# Editing a minibinder against a MarR family regulator

The target is a MarR family DNA-binding transcriptional regulator from Bacillota, possibly a single domain of it.

Target sequence: MKADNTISKISRIKEYTNKLIVEELINRGYNGLAPSHGDIIAALLKKGEMTKTEISNSICRDRSTVTVLVRKLNELGYLSTRTNEEDSRYSMVFLTEKGKELKEDFIEISEKLYSIQYIGMTEEQIKSFKDGLEMVYDNFKKNNL

Starting binder, 79 residues: NDILFMYLMLAAESSPDVLFIYQGYGGEYFSDEELEELKETIKKILEILESGEYSDETIETLKKFSKLKDKAFEIVDNN

The predicted pose of the binder on its target:
Amino acid sequence: MKADNTISKISRIKEYTNKLIVEELINRGYNGLAPSHGDIIAALLKKGEMTKTEISNSICRDRSTVTVLVRKLNELGYLSTRTNEEDSRYSMVFLTEKGKELKEDFIEISEKLYSIQYIGMTEEQIKSFKDGLEMVYDNFKKNNL
Amino acid sequence: NDILFMYLMLAAESSPDVLFIYQGYGGEYFSDEELEELKETIKKILEILESGEYSDETIETLKKFSKLKDKAFEIVDNN
């Protein structure tokens, strides 16, 4: 047997979910938004304002990817920056009112994903799956990988 | 434009997973030539995203990535 294909299957599941997210964003009239924008918006709703470094750490993407993502949100009018005159390295990113209005759309998309994710599973199967996934996650986290 | 950005970013977000599949399943399923083509295509996608400069070849780059990605996930689906 070549190998346990669990990680590849997780990758395939992620591909399906990203495809659905993009289709939903297009159907709702949001051109230019990518799945990772949802993570940035959620972080800013929670924390109010953040540096790009804080965003990078929060969504687990490198700084160059965050720069590209933030630039697009700024172009579309969903976020703005505020520069510290004493130290420009502390530029803060925050959502505009237009950006805050995306919250409900991303919640609805997330609910759609949830409604598909557990089709055909009993409550016991869902609990067993979540428990197993948490154990696998903890194994990697504890081994500093 | 904004639609091309969406698809470029979606490709970039998928690229680590596609690369992982190519490397994990290995030469039984993917030639060294195909792996190098994937790496070059990913590099080009990231360069286009960083520059923000789209050209006539942007759509062709996306189409090439889509074919390489579809092959990766076909192998996952059948194994």
């Amino acid at each position: 047997m070549k190998a346990d294909n669990t990680i590849s299957k997780i990758s395939r599941i992620k591909e399906y979910t990203n495809k659905l997210i993009v289709e939903e964003l297009i159907n709702r009239g949001y051109n230019g938004l990518a799945p990772s924008h949802g993570d940035i918006i959620a972080a800013l709703l929670k924390k109010g304002e953040m540096t790009k470094t804080e965003i990078s750490n929060s969504i687990c993407r490198d700084r160059s990817t965050v720069t590209v993502l933030v630039r697009k949100l700024n172009e579309l009018g969903y976020l703005s920056t505020r520069t510290n005159e004493e130290d420009s390295r502390y530029s803060m990113v925050f959502l505009t009112e237009k950006g805050k209005e995306l919250k409900e759309d991303f919640i609805e998309i997330s609910e759609k994903l949830y409604s598909i994710q557990y089709i055909g599973m009993t409550e016991e199967q869902i609990k067993s799956f979540k428990d197993g996934l948490e154990m696998v996650y903890d194994n990697f986290k504890k081994n500093n990988l | 434009n904004d639609i091309l950005f969406m698809y470029l970013m979606l490709a970039a977000e998928s690229s680590p997973d596609v690369l992982f599949i190519y490397q994990g399943y290995g030469g039984e399923y993917f030639s060294d030539e195909e792996l190098e083509e994937l790496k070059e295509t990913i590099k080009k996608i990231l360069e286009i995203l960083e520059s923000g400069e789209y050209s006539d070849e942007t759509i062709e780059t996306l189409k090439k990535f889509s074919k390489l990605k579809d092959k990766a996930f076909e192998i996952v689906d059948n194994n």

Every structure and every effect on binding described here is a computational prediction, not a measurement.

## Round 1: leucine in place of Glu13

Scored leucine in place of Glu13. Predicted verdict: a large loss. On binder helix 1, Glu13 rests against target Pro35 and hydrogen-bonds to both the backbone and side chain of target Ser36. Leucine's side chain can make neither bond, which plausibly explains the loss, although the variant's placement is too uncertain to assign new contacts. The starting binder remains the parent sequence.

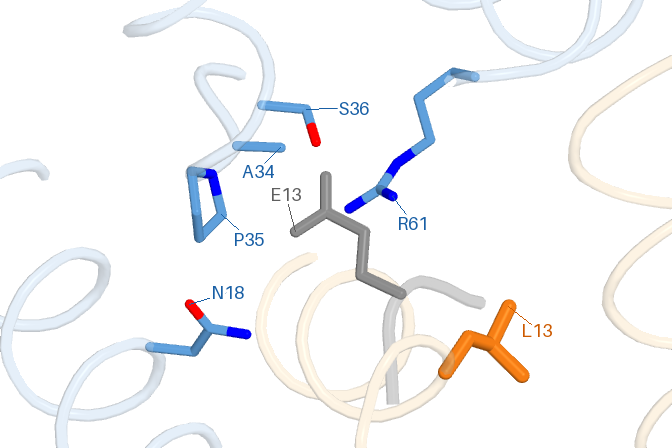
Leucine (orange) in place of Glu13 (gray), overlaid on the parent's pose, with target Asn18, Ala34, Pro35, Ser36 and Arg61 in blue. In every panel, a dashed line is a polar contact in that particular model; only those that persist from model to model count as bonds in the text.

## Round 2: alanine in place of Asp2, methionine in place of Leu10

Entry note: the variant with alanine in place of Asp2 and methionine in place of Leu10 is predicted to bind less tightly than the parent sequence. On helix 1, Ala2 still touches target Asn31 but lacks aspartate's salt bridge to target Lys72. Met10 keeps leucine's contact with target Val22 but not with Asn18. Binder Phe5, Met6 and Glu13 also lose contacts. Neither edit can be blamed separately, and both are dropped.

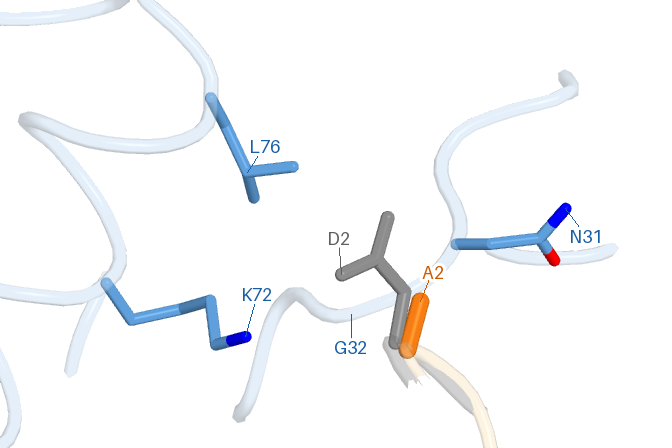
Alanine in place of Asp2, with target Asn31, Gly32, Lys72 and Leu76.

## Round 3: threonine in place of Asp2

Threonine in place of Asp2, modelled against the target: unfavorable. Thr2 touches target Asn31 and Gly32, but the salt bridge to Lys72 is again missing, and packing shifts along binder helix 1. Both variants with a neutral residue here fare worse, suggesting that the negative charge matters. Asp2 stays.

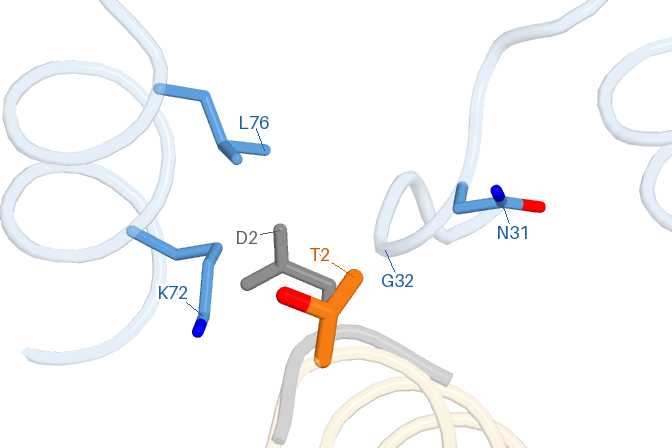
Threonine in place of Asp2, with target Asn31, Gly32, Lys72 and Leu76.

## Round 4: alanine in place of Val76

When alanine is put in place of Val76, predicted binding stays about the same. Val76, on helix 3, sits against target Ser8, whereas the smaller alanine only grazes target Asn5 and Ser8. The valine contact apparently contributes little. The parent sequence is unchanged.

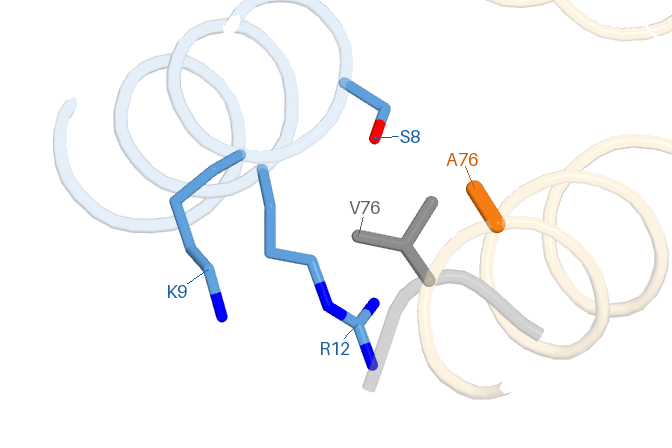
Alanine in place of Val76, with target Ser8, Lys9 and Arg12.

## Round 5: alanine in place of Ile3, leucine in place of Phe5

As a variant of the parent sequence, the design with alanine in place of Ile3 and leucine in place of Phe5 is predicted to be a much weaker binder. On helix 1, position 3 loses its hold on target Asn31. The Phe5 ring spans target Gly32, His37, Val68 and Lys72, while leucine reaches only Lys72. Losing that broad aromatic surface is a plausible cost, though the edits are not tested apart. Neither is kept.

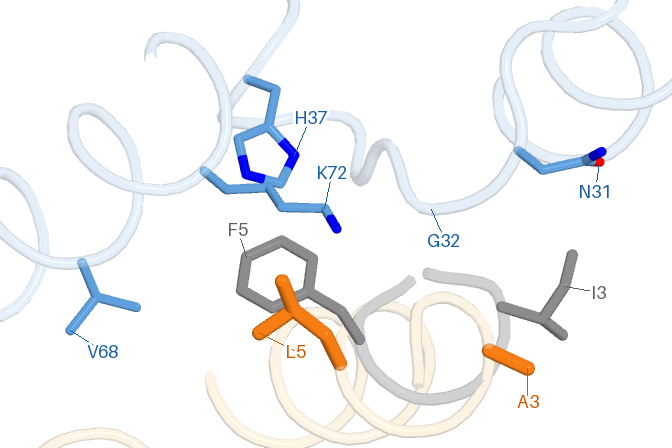
Alanine in place of Ile3 and leucine in place of Phe5, with target Asn31, Gly32, His37, Val68 and Lys72.

## Round 6: isoleucine in place of Met9

With isoleucine in place of Met9, interaction with the target is expected to be disfavored. Both side chains reach from helix 1 to target Ala34 and Leu69. However, binder Asp2 and Ile3 stop packing against target Asn31, and binder Phe5 leaves target Gly32. Isoleucine branches close to the backbone and may seat the helix less well than flexible methionine, which stays.

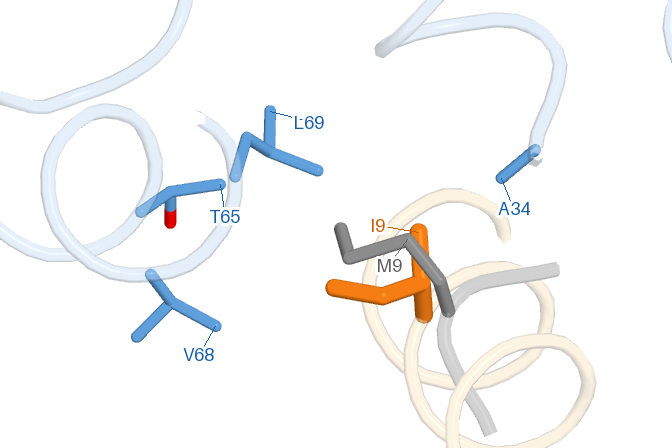
Isoleucine in place of Met9, with target Ala34, Thr65, Val68 and Leu69.

## Round 7: glutamine in place of Met6

Scored glutamine in place of Met6. Predicted verdict: a gain. From helix 1, Met6 contacts Val22 and Ile26 on a target helix and Asn31, Gly32 and Leu33 in the following loop. Glutamine preserves this packing and adds hydrogen bonds to the target backbone at Tyr30, Gly32 and Leu33. Loops often leave backbone groups free to pair, so an amide with roughly methionine's reach seems well suited here. Gln6 enters the parent sequence.

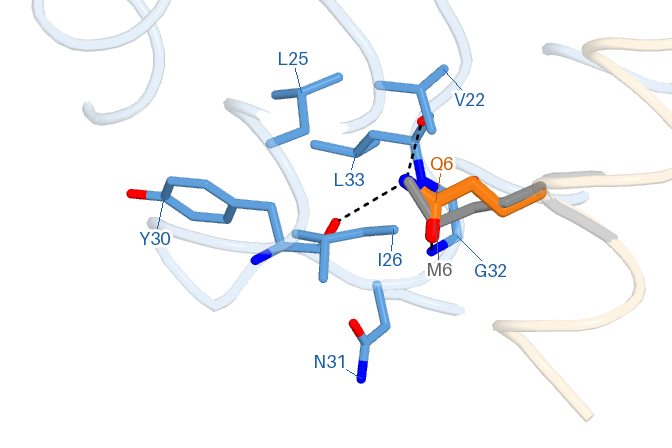
Glutamine in place of Met6, with target Val22, Ile26 and Tyr30 through Leu33.

## Round 8: leucine in place of Glu13, alongside Gln6

Entry note: with leucine in place of Glu13, the binder is predicted to hold the target less tightly than the new parent sequence does. Leu13 lies against target Ser36 and Arg61, but glutamate's hydrogen bonds to Ser36 and contact with Pro35 are gone. Together with round 1, this suggests that nonpolar contact cannot replace those bonds. Glu13 stays.

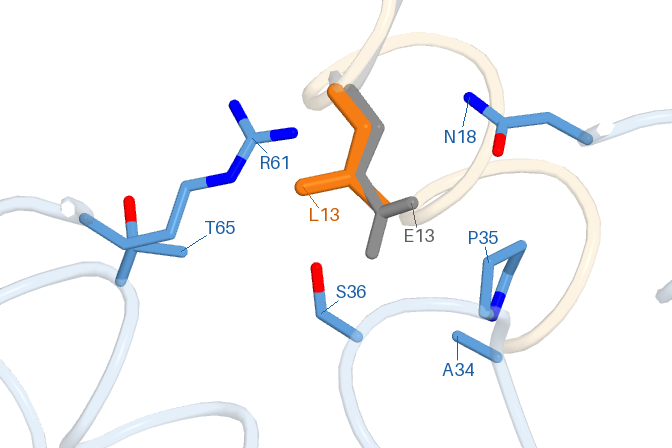
Leucine in place of Glu13, with target Pro35, Ser36, Arg61 and Thr65.

## Round 9: tyrosine in place of Phe5

Tyrosine in place of Phe5, modelled against the target: strongly unfavorable. Tyrosine still touches target Gly32, His37 and Lys72 and adds a hydrogen bond to His37, but it leaves Val68. Binder Leu49 loses its contacts with target Val68 and Arg71, and binder Asp17 its hydrogen bond to target Ser11. Accommodating the hydroxyl may shift this binder at a cost that outweighs the new bond. The edit is dropped.

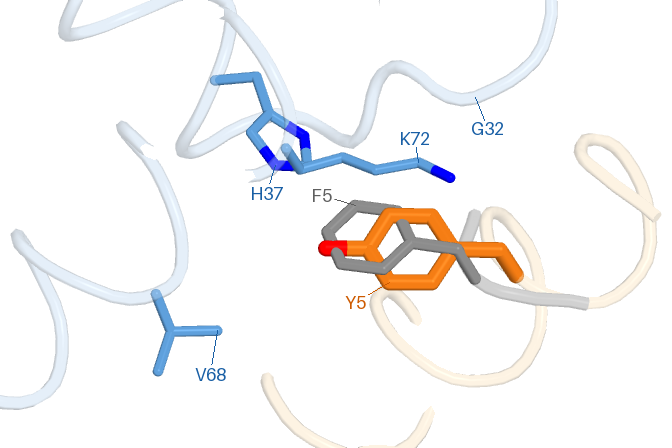
Tyrosine in place of Phe5, with target Gly32, His37, Val68 and Lys72.

## Round 10: isoleucine in place of Leu49

When isoleucine is put in place of Leu49, binding is predicted to weaken sharply. This helix 2 position still touches target Val68, but its backbone no longer hydrogen-bonds to target Arg71. Binder Phe5 and Gln6 also lose contacts with the target loop, including the bond to Tyr30. Moving the branch nearer the backbone may disturb how helices 1 and 2 sit together on the target. Leu49 stays.

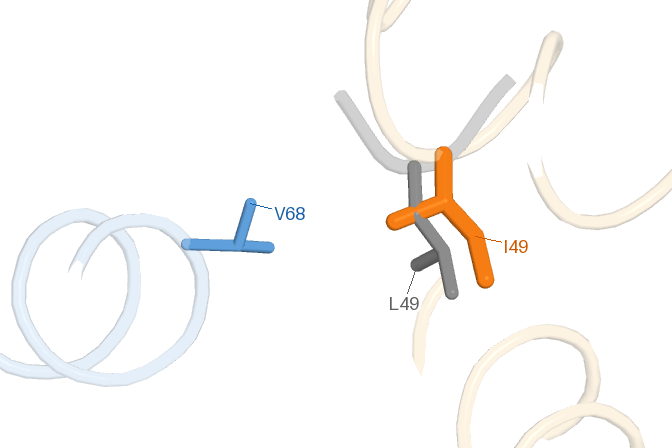
Isoleucine in place of Leu49, with target Val68.

## Round 11: proline in place of Glu50

As a variant of the parent sequence, proline in place of Glu50 gives a much weaker predicted binder. Position 50 keeps its backbone hydrogen bond to target Arg71, but neighboring binder Leu49 loses its own. Proline restricts the backbone and has no amide hydrogen, so it may distort this part of helix 2. Glu50 stays.

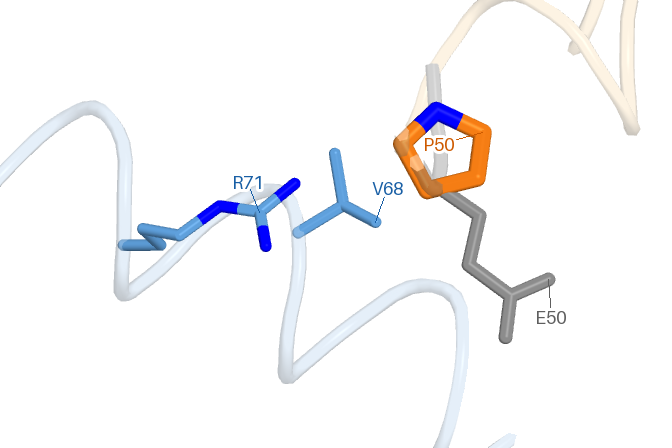
Proline in place of Glu50, with target Val68 and Arg71.

## Round 12: tyrosine in place of Phe5, asparagine in place of Ser14

With tyrosine in place of Phe5 and asparagine in place of Ser14, interaction with the target is expected to be favored. On helix 1, Ser14 only brushes target Glu15, whereas the longer asparagine hydrogen-bonds to target Asn18. Binder Met9 trades target Leu69 for His37. Binder Tyr5 and Leu49 give up the same contacts as in round 9, but binder Asp17 keeps its bond to target Ser11.

Only Asn14 distinguishes this variant from that of round 9, so it accounts for the reversal when Tyr5 is present. Whether tyrosine itself now helps is untested. Both edits enter the parent sequence.

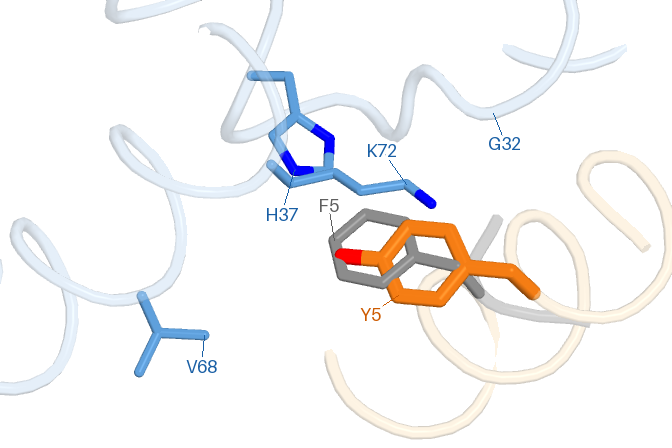
Tyrosine in place of Phe5, with target Gly32, His37, Val68 and Lys72.

## Round 13: tyrosine in place of Phe73

Scored tyrosine in place of Phe73. Predicted verdict: a large loss. Either ring on helix 3 lies across target Ser11, Arg12 and Glu15. Tyrosine adds a hydrogen bond to Ser11, while binder Asp17 loses its bond to that same residue. The hydroxyl may be displacing a better partner. Phe73 stays.

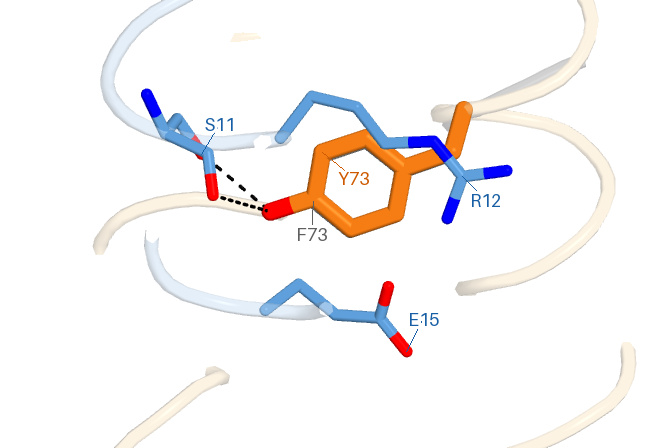
Tyrosine in place of Phe73, with target Ser11, Arg12 and Glu15.

## Round 14: tyrosine in place of Ala12

Entry note: the variant with tyrosine in place of Ala12 is predicted to bind more tightly than the parent sequence. Ala12, on helix 1, makes no consistent contact, but tyrosine reaches target Thr65. Binder Tyr5 now touches target Val68 and hydrogen-bonds to its backbone, and binder Met9 exchanges target His37 for Val68. The larger side chain seems to fill unused space and settle the binder against this target helix. Tyr12 is carried forward.

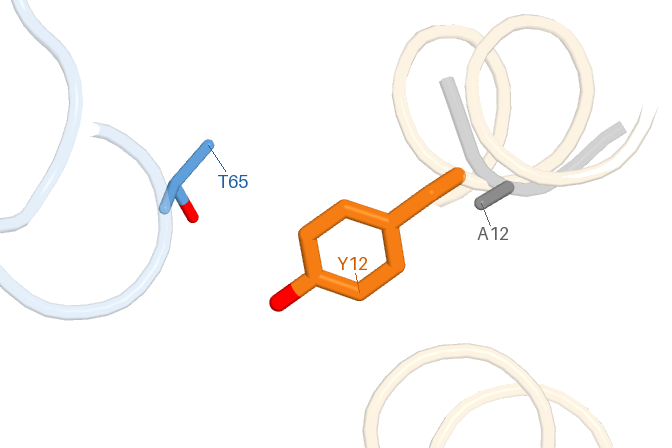
Tyrosine in place of Ala12, with target Thr65.

## Round 15: tyrosine in place of Phe73, alongside Tyr12

Tyrosine in place of Phe73, modelled against the target: strongly unfavorable. The ring keeps its packing, and tyrosine now bonds to both the side chain and backbone of target Ser11. Binder Asp17 again loses its bond to Ser11, and binder Ile21 parts from target Ser8. The repeated pattern supports the idea of competition for the serine. The edit is dropped.

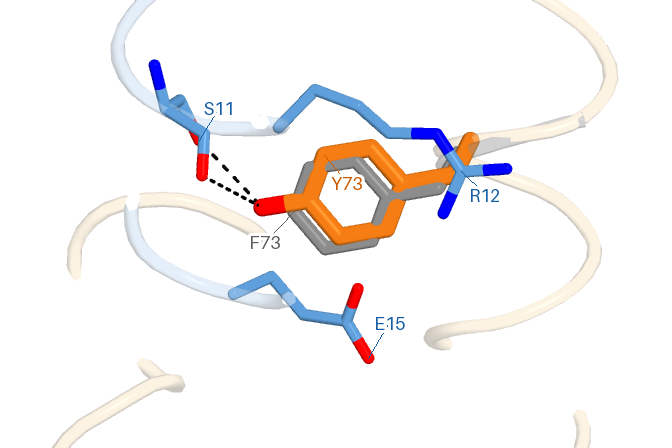
Tyrosine in place of Phe73, with target Ser11, Arg12 and Glu15.

## Round 16: glutamate in place of Ile3

When glutamate is put in place of Ile3, binding is expected to remain about unchanged. Either side chain touches target Asn31, suggesting that this contact tolerates quite different chemistry. Binder Ile21 loses target Ser8 here too, so that loss alone is unlikely to explain round 15. The parent sequence keeps Ile3.

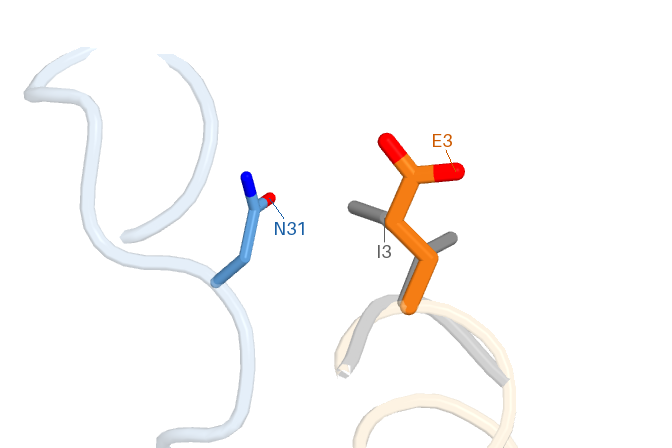
Glutamate in place of Ile3, with target Asn31.

## Round 17: tyrosine in place of Met9

As a variant of the parent sequence, tyrosine in place of Met9 gives a weaker predicted binder. The ring retains target Ala34 and Leu69 but swaps Val68 for His37. Binder Tyr5 also loses its packing and hydrogen bond with target Val68. As with isoleucine in round 6, a stiffer side chain appears to unsettle its neighbors. Met9 stays.

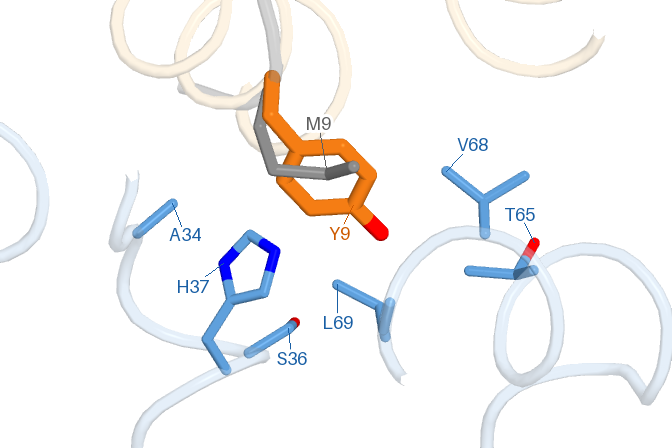
Tyrosine in place of Met9, with target Ala34, His37, Val68 and Leu69.

## The resulting design

The best design comes from round 14 and is predicted to bind far better than the start, with a confidently modelled interface. It carries tyrosine in place of Phe5, glutamine in place of Met6, tyrosine in place of Ala12 and asparagine in place of Ser14.

Final sequence: NDILYQYLMLAYENSPDVLFIYQGYGGEYFSDEELEELKETIKKILEILESGEYSDETIETLKKFSKLKDKAFEIVDNN

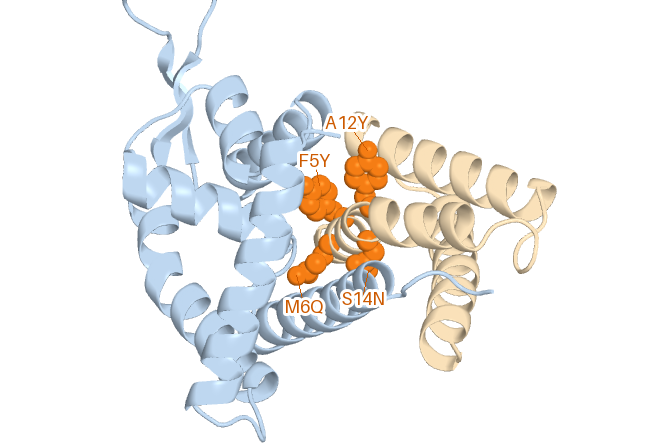
The whole final complex, with the target pale blue, the binder pale orange and the side chains that differ from the start as orange spheres.

## What this target wants from a binder

The predictions favor an interface led by binder helix 1, with well-placed polar groups: acidic Asp2 for target Lys72, the Gln6 amide for the target loop backbone at Tyr30, Gly32 and Leu33, Glu13 for target Ser36, and Asn14 for target Asn18. Among these, they favor an aromatic ring at position 5, flexible methionine at 9 and tyrosine at 12, together covering the target helix from Thr65 to Lys72. Tyrosine at 5 fares well only in designs that also carry Asn14.

On binder helix 2, Leu49 and Glu50 offer backbone bonds to target Arg71. On helix 3, phenylalanine at 73 covers target Ser11, Arg12 and Glu15 while leaving the serine available to binder Asp17. Binder positions 3 and 76 tolerate the replacements tried.

The predictions argue against removing the acids at binder positions 2 and 13, stiffer side chains at 9, isoleucine at 49, proline at 50 and a ring hydroxyl at 73. A new hydrogen bond appears most useful where it pairs an available target group without displacing an existing partner.